The target is a bacterial diaminobutyrate--2-oxoglutarate transaminase.

Target sequence: MAAGLATLRFIKEQELPERARLLGERLQHRLDALADRQDCIGDVRGLGLMVGVEIVDGREQPDRLGHIPASPRLAAQIQQECLKCGLILEVGGRHSSVIRFLPPLIITEEQVDEIIDRFSEAVQAAREALSC

Starting antibody Fv, numbered sequentially along VH and along VL: VH: DVQLQESGPSLVKPSQTLSLTCSVTGDSITKNSWSWIRKFPGNRLEYMGYVRKKDRKFYNPSLKSRISITRDTSKNQYYLDLNSVTTEDTATYYCANRNKAYWGQGTLVTVSA VL: DIVLTQSPATLSVTPGNSVSLSCRASQSVSDELHWYQQKSHESPRLLIKYVSERASGIPSRFSGSGSGTDFTLSINSVETEDFGMYFCQQYLDWPATFGGGTKLEIK

Here is the predicted structure of the unmutated complex.
């Protein structure tokens, strides 16, 4: 009886890591696509569903290493706009300019897409609010 | 203006590694994300993968076990390695920035015994 | 993978006439649908991004429309330099994919 439950738990645990990887890749790919149209989106990185987005000042020129200055004021405004549409994200990082996504492991593809749609709208609204 | 130029062998034997270089001028390679795209005989295009500004890579799943994209920021170049090639890998290979506003001229690579 | 089906495969037109090229996606690609032109012996050239936004330097005779799964590239008053291959491409879902192309040729 214990062996059967351990086997079922093992199968379930194997599916959850692969699911997190696939959905995390979807989330990161969608954020990369957003970065193509929004120059305030800098680095996108993540491991599984733990994904971070650096917010930068898109008006500044990159330095010799390709770094664009962080924009903590815009990151904070984006967080505020996200909250208005029901999306709760953390802001952190060295310069308080990294927006962190940490959706639950049971999230669906449709929910990942909705998160990105709301985030995209929040970014646009935040840029309009700060005239940047 | 940003320019991209592919270089590498035009003929590769089956089972070998296809290695190509994309040289970028007019901008720093660290400013953008960079991709490899190939066009097979018969005009079918395949997006092979890309490397982000921070050296994170995304590969087409159909190639994941065989493909590697790397870069050298000091030379302002990025590279394609495709392992264990077959004649089905015969194609024209293009480098391009990820939003595809800039493309190289393309280089034909033939895989034959 | 998202399949993009372009039609017709070949389109013959007399210069001065207008044409429309179709791209149909196997599932919604939202507004992540882009169009490229490739002339003989040249690399692809971005024409239209995000369904309807012309890329820098693209003449106004090129326009795009559509949404979701059905998209159209329109060329008003085709010029001789417009003949060649046209591809649609989606970037919503990974891997990014291209359509099979439409060849625009002189009638």

All structures and binding effects described here are computed predictions, not measurements.

The first mutant carries VL Y50G, in CDR-L2, where the tyrosine lies against target R37. Predicted binding is weaker than for the starting design, which remains the working design. The mutant cannot be placed on the target with confidence, so its contacts are unknown. An aromatic ring offers an arginine a broad surface and a possible cation–π interaction, and glycine probably suffers from providing neither.

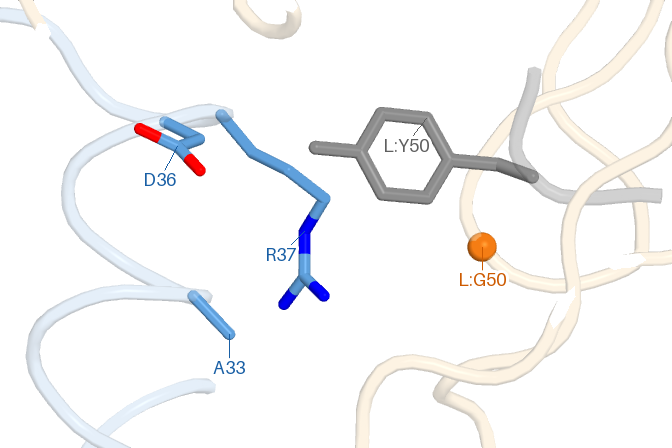
VL Y50G near target A33, D36 and R37, with the old side chain in gray, the new one in orange and target residues in blue. Throughout, dashed lines are the polar contacts of just the one model drawn; the text goes by what most predictions agree on, which may be fewer bonds.

VH S28R replaces a CDR-H1 serine that has no consistent contact with the target. Predicted binding is essentially unchanged, and the substitution is not kept. The arginine forms a hydrogen bond to the backbone of target R64. Elsewhere, VH Y50 gains a hydrogen bond to target H29, and the framework residue VH K64 no longer sits close to the like charge of target R21. These changes look favorable but bring no clear benefit, perhaps because a bond made by a long, flexible side chain at the edge of the site is worth little.

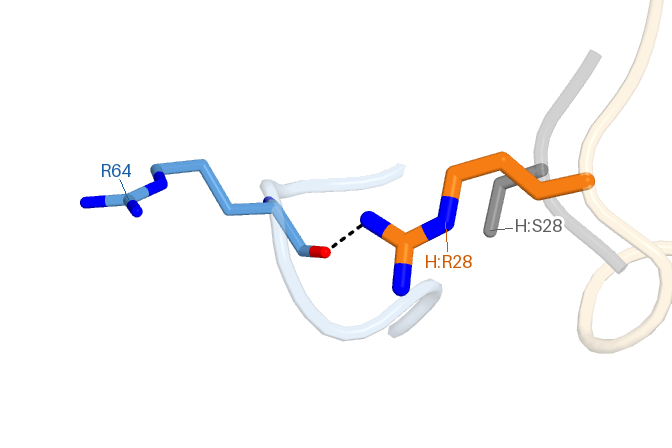
VH S28R and target R64.

In CDR-L3, VL W94H exchanges the tryptophan that rests against target H29. The mutant is predicted to bind more weakly and is set aside. No reliable model of its complex emerges. Histidine is still aromatic, but it is smaller and more polar than tryptophan and may cover the target histidine less well.

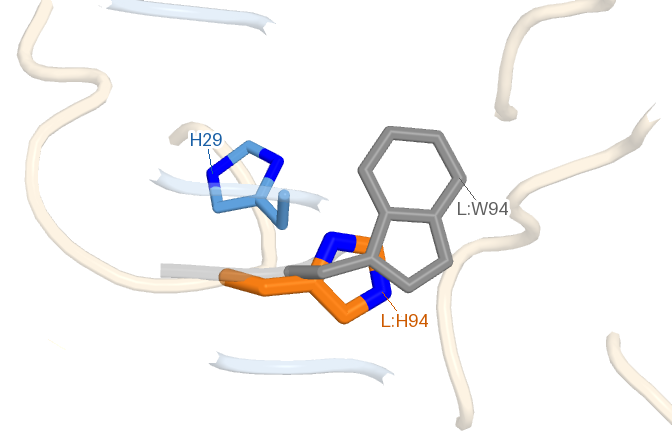
VL W94H beside target H29.

VL Y50Q puts glutamine in place of the tyrosine that contacts target R37. Predicted binding weakens, so the tyrosine stays. The placement of this mutant is also uncertain. Glutamine has some length and can form hydrogen bonds, yet it does not stand in for tyrosine. Together with the glycine result, this suggests that the flat ring is what suits the target arginine.

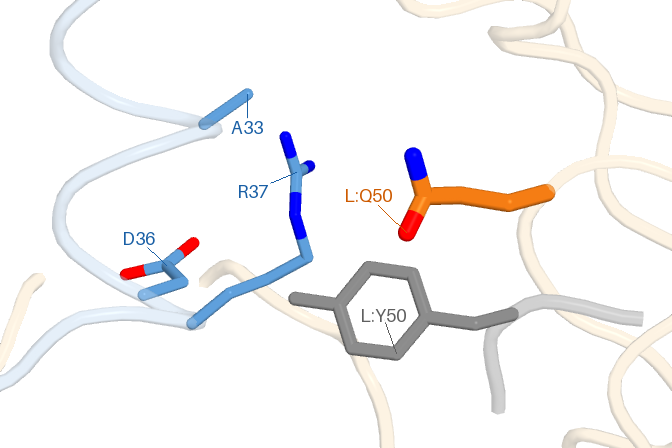
VL Y50Q with target A33, D36 and R37.

The next substitution, VH T30Q, alters a CDR-H1 threonine that only grazes target R64, L65 and G66. It makes no appreciable difference to predicted binding and is not carried forward. The longer glutamine settles against target L65, while VH N99 comes into contact with target D36. As with VH S28R, added contact between CDR-H1 and this target loop appears to contribute little.

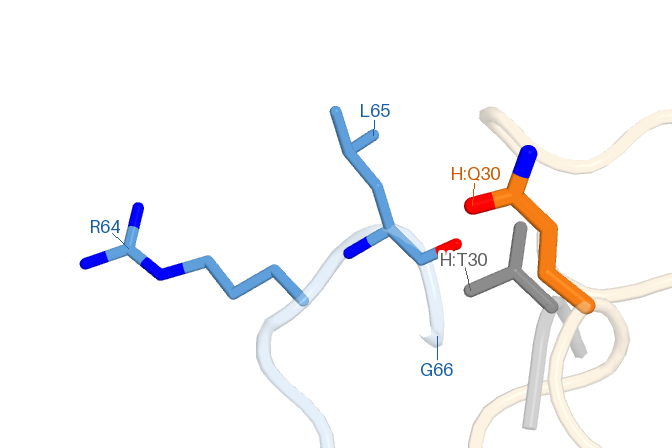
VH T30Q alongside target R64, L65 and G66.

VL W94Y places a tyrosine where the tryptophan meets target H29. The result is weaker predicted binding, and the working design is unchanged. The complex is too uncertain for new contacts to be read. Although tyrosine is a conservative replacement, aromatic character alone seems insufficient here, and the size or shape of the fused indole rings may matter.

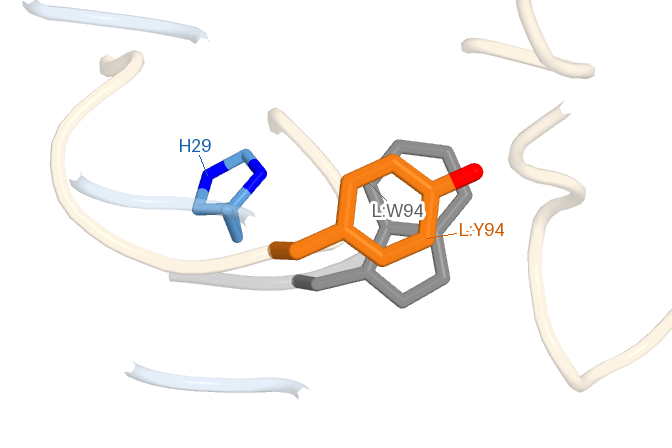
VL W94Y and target H29.

With VL W94S, the same tryptophan next to target H29 becomes a small polar residue. This mutant is discarded because its predicted binding is weaker. It has no dependable binding orientation. Serine removes nearly all of the side-chain surface, which would probably leave that side of the target histidine uncovered.

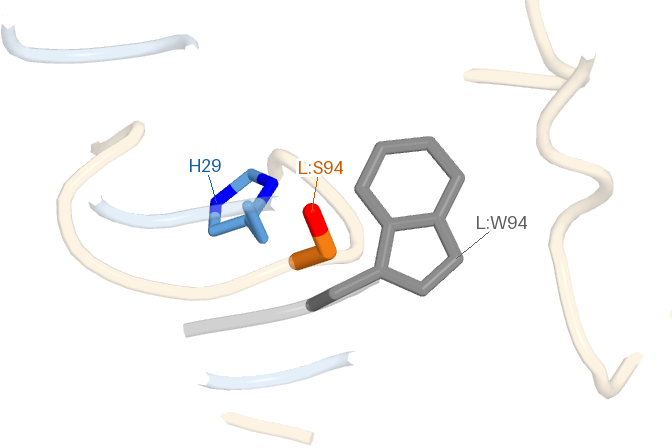
VL W94S near target H29, with the mutant superimposed on the pose of the working design.

VL W94N introduces an amide at the position that contacts target H29. Predicted binding is again weaker, and tryptophan is retained. Here too the model does not settle on a trustworthy complex. Histidine, tyrosine, serine and asparagine can all form hydrogen bonds, but all are smaller than tryptophan, so the simplest inference is that this position depends on a large, mostly nonpolar face.

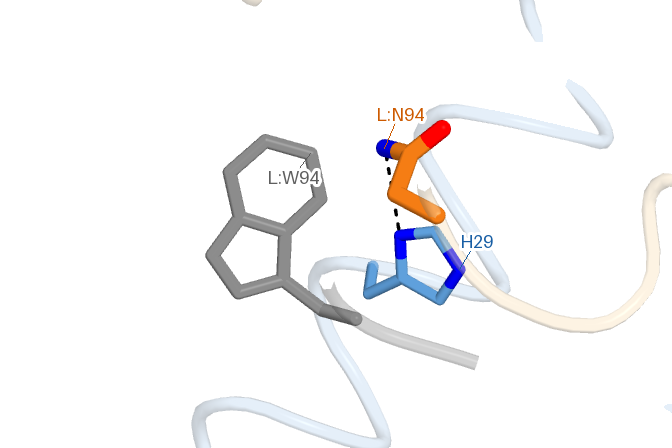
VL W94N next to target H29.

One mutant combines VH S28G, VL L92T and VL D93E. The VH serine has no stable target contact, whereas in CDR-L3, VL L92 lies against target R30 and VL D93 forms a salt bridge with target R26. The combination weakens predicted binding, and none of it is kept. Its contacts cannot be assigned with confidence. Threonine offers less nonpolar surface than leucine, glutamate holds the negative charge farther out, and glycine may loosen CDR-H1, but the loss cannot be traced to any one of them.

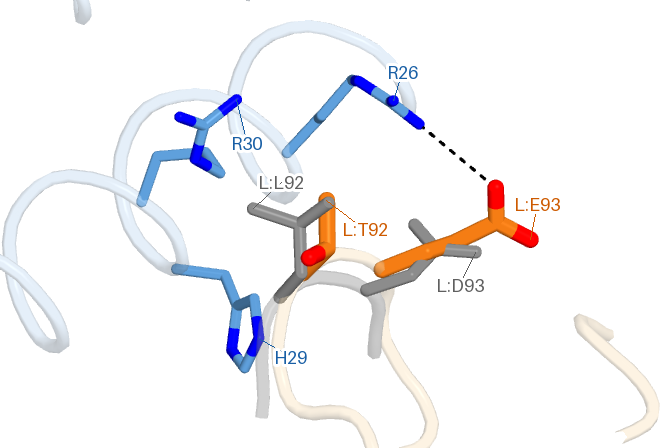
VL D93E and VL L92T with target R26, H29 and R30.

Another mutant brings together VH S28W, VH R98W and VH N99K. VH S28 is not steadily engaged, and in CDR-H3, VH N99 only brushes target D36. Its neighbor VH R98 forms a salt bridge with target D36, lies against target D32 and donates a hydrogen bond to the D32 backbone. Predicted binding is weaker, leaving the starting design in place. No convincing arrangement of the complex is found. Removing an arginine well matched to this acidic patch is a plausible cause, and the new lysine evidently does not make up the loss, but the substitutions are not tested separately.

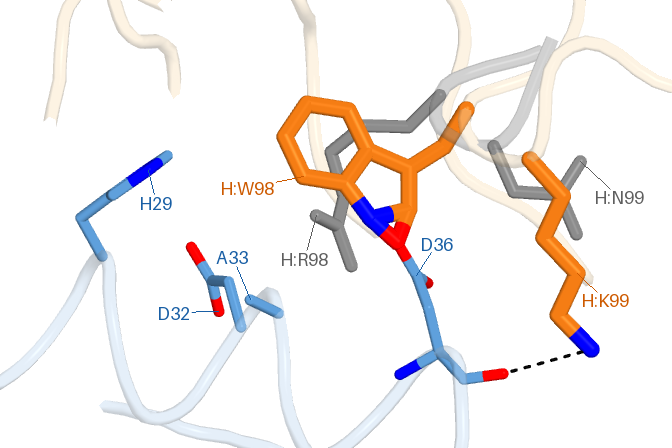
VH R98W and VH N99K with target H29, D32, A33 and D36.

VH F58L changes a CDR-H2 phenylalanine that contacts target E25 and Q28. Predicted binding is stronger, and this mutant becomes the working design. The leucine keeps the contact with target E25 and now meets target H29 in place of Q28. A smaller, branched hydrophobic side chain may fit this part of the target helix better than a rigid ring, adding cover to the histidine already contacted by VL Y91 and VL W94.

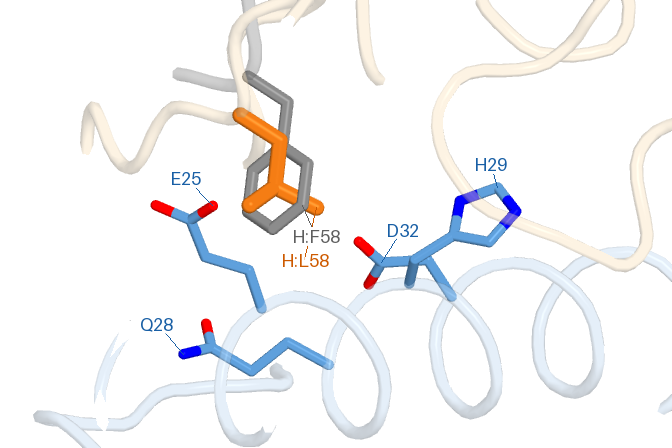
VH F58L among target E25, Q28, H29 and D32.

On that background, VL D93Y replaces the aspartate that pairs with target R26. The mutant shows much stronger predicted binding and is adopted as the working design. The salt bridge is gone, but the tyrosine lies against target R26, R30 and D113, and VH Y50 gains a hydrogen bond to target H29. An exposed salt bridge competes with water and often yields little net energy. The ring probably does more by spreading across both arginines and reaching the neighboring aspartate, whose charge would not favor an acidic side chain.

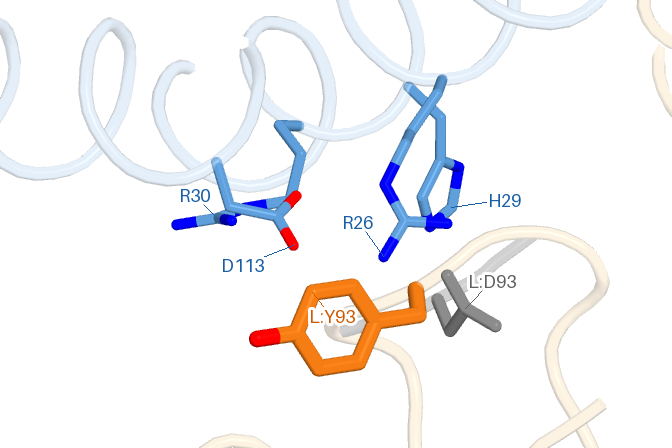
VL D93Y with target R26, H29, R30 and D113.

VH R52N, VH K54A and VH R56V together remove basic side chains from CDR-H2. VH R52 contacts target V44 and forms a salt bridge with target D32, and VH K54 sits near the like charge of target R45. VH R56 forms a salt bridge with target D43 and a hydrogen bond to the V44 backbone, but also presses against target R45. Predicted binding strengthens, and all three substitutions enter the working design.

VH N52 now lies against target D32 and forms hydrogen bonds to it and to the backbone of target V44. VH A54 touches target D43 and R45, with a hydrogen bond from its own backbone to R45, and VH V56 contacts target Q28. The bond between VH Y50 and target H29 is lost. Relief of repulsion around target R45 and a close approach to the target strand probably outweigh the lost salt bridges, although the share of each substitution is unknown.

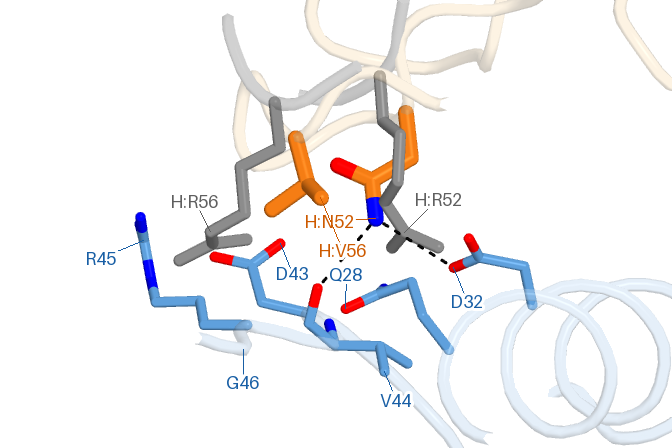
VH R52N and VH R56V with target Q28, D32, D43, V44, R45 and G46.

VH A54L enlarges the alanine that touches target D43 and R45 and bonds to R45 through its backbone. Predicted binding becomes weaker, so alanine is kept. The leucine makes the same contacts, and the bond between VH Y50 and target H29 returns, so the contacts do not explain the result. A bulky nonpolar group may simply be a poor fit beside these charged residues.

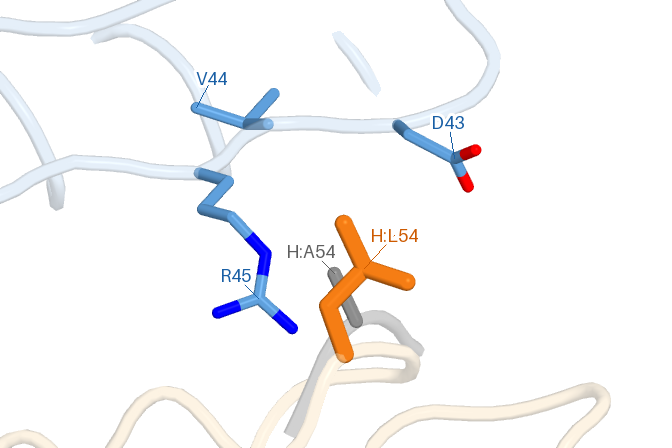
VH A54L near target D43, V44 and R45.

VH N52Y, VH L58F and VL Y50G are made together. In the working design, VH N52 bonds to target D32 and the V44 backbone, VH L58 contacts target E25, Q28 and H29, and VL Y50 rests against target R37. Predicted binding is much weaker, and the mutant is dropped. Its position on the target is unresolved. VL Y50G was unfavorable alone, and VH L58F reverses a favorable substitution, so both probably contribute. Tyrosine may also be too large for the space at VH 52, but that change is not isolated.

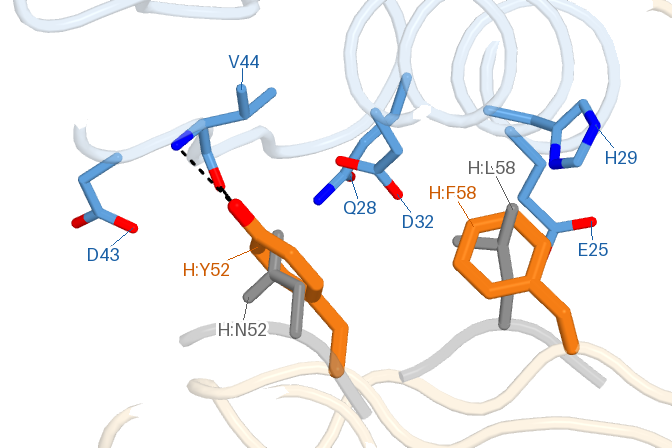
VH N52Y and VH L58F with target E25, Q28, H29, D32, D43 and V44.

The best design overall carries VH R52N, VH K54A, VH R56V, VH F58L and VL D93Y. Its predicted binding is much stronger than that of the starting design, and its interface is modelled with confidence.

Final sequence: VH: DVQLQESGPSLVKPSQTLSLTCSVTGDSITKNSWSWIRKFPGNRLEYMGYVNKADVKLYNPSLKSRISITRDTSKNQYYLDLNSVTTEDTATYYCANRNKAYWGQGTLVTVSA VL: DIVLTQSPATLSVTPGNSVSLSCRASQSVSDELHWYQQKSHESPRLLIKYVSERASGIPSRFSGSGSGTDFTLSINSVETEDFGMYFCQQYLYWPATFGGGTKLEIK

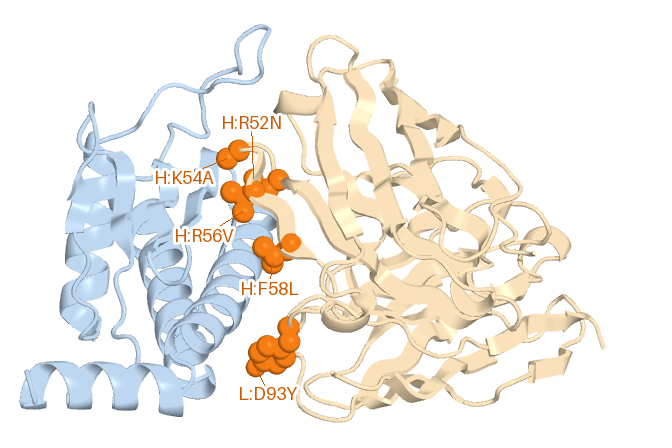
The whole final complex, with the target in pale blue, the binder in pale orange and side chains that differ from the starting design as orange spheres.

The predictions favor a binder that covers the target helix from E25 to R37 and fits closely against the strand at D43 to R45. On VL, they favor broad aromatic side chains: tryptophan at 94 against target H29, tyrosine at 50 against target R37, and tyrosine rather than aspartate at 93 across target R26, R30 and D113. VL Y91, VL L92 and the salt bridge from VL D31 to target R37 complete this side of the modelled interface, though none is tested alone.

On VH, the predictions favor a compact, uncharged set of residues facing the strand and helix: asparagine at 52 for hydrogen bonds to target D32 and V44, alanine at 54, valine at 56 and leucine at 58. VH Y50 and VH R98 hold target D32 and D36 in the final model, and their individual worth is untested. The results argue against smaller replacements for VL W94 or VL Y50, leucine at VH 54, and clustered positive charge near target R45. The longer side chains tried singly at VH 28 and VH 30 add contacts without a clear predicted gain.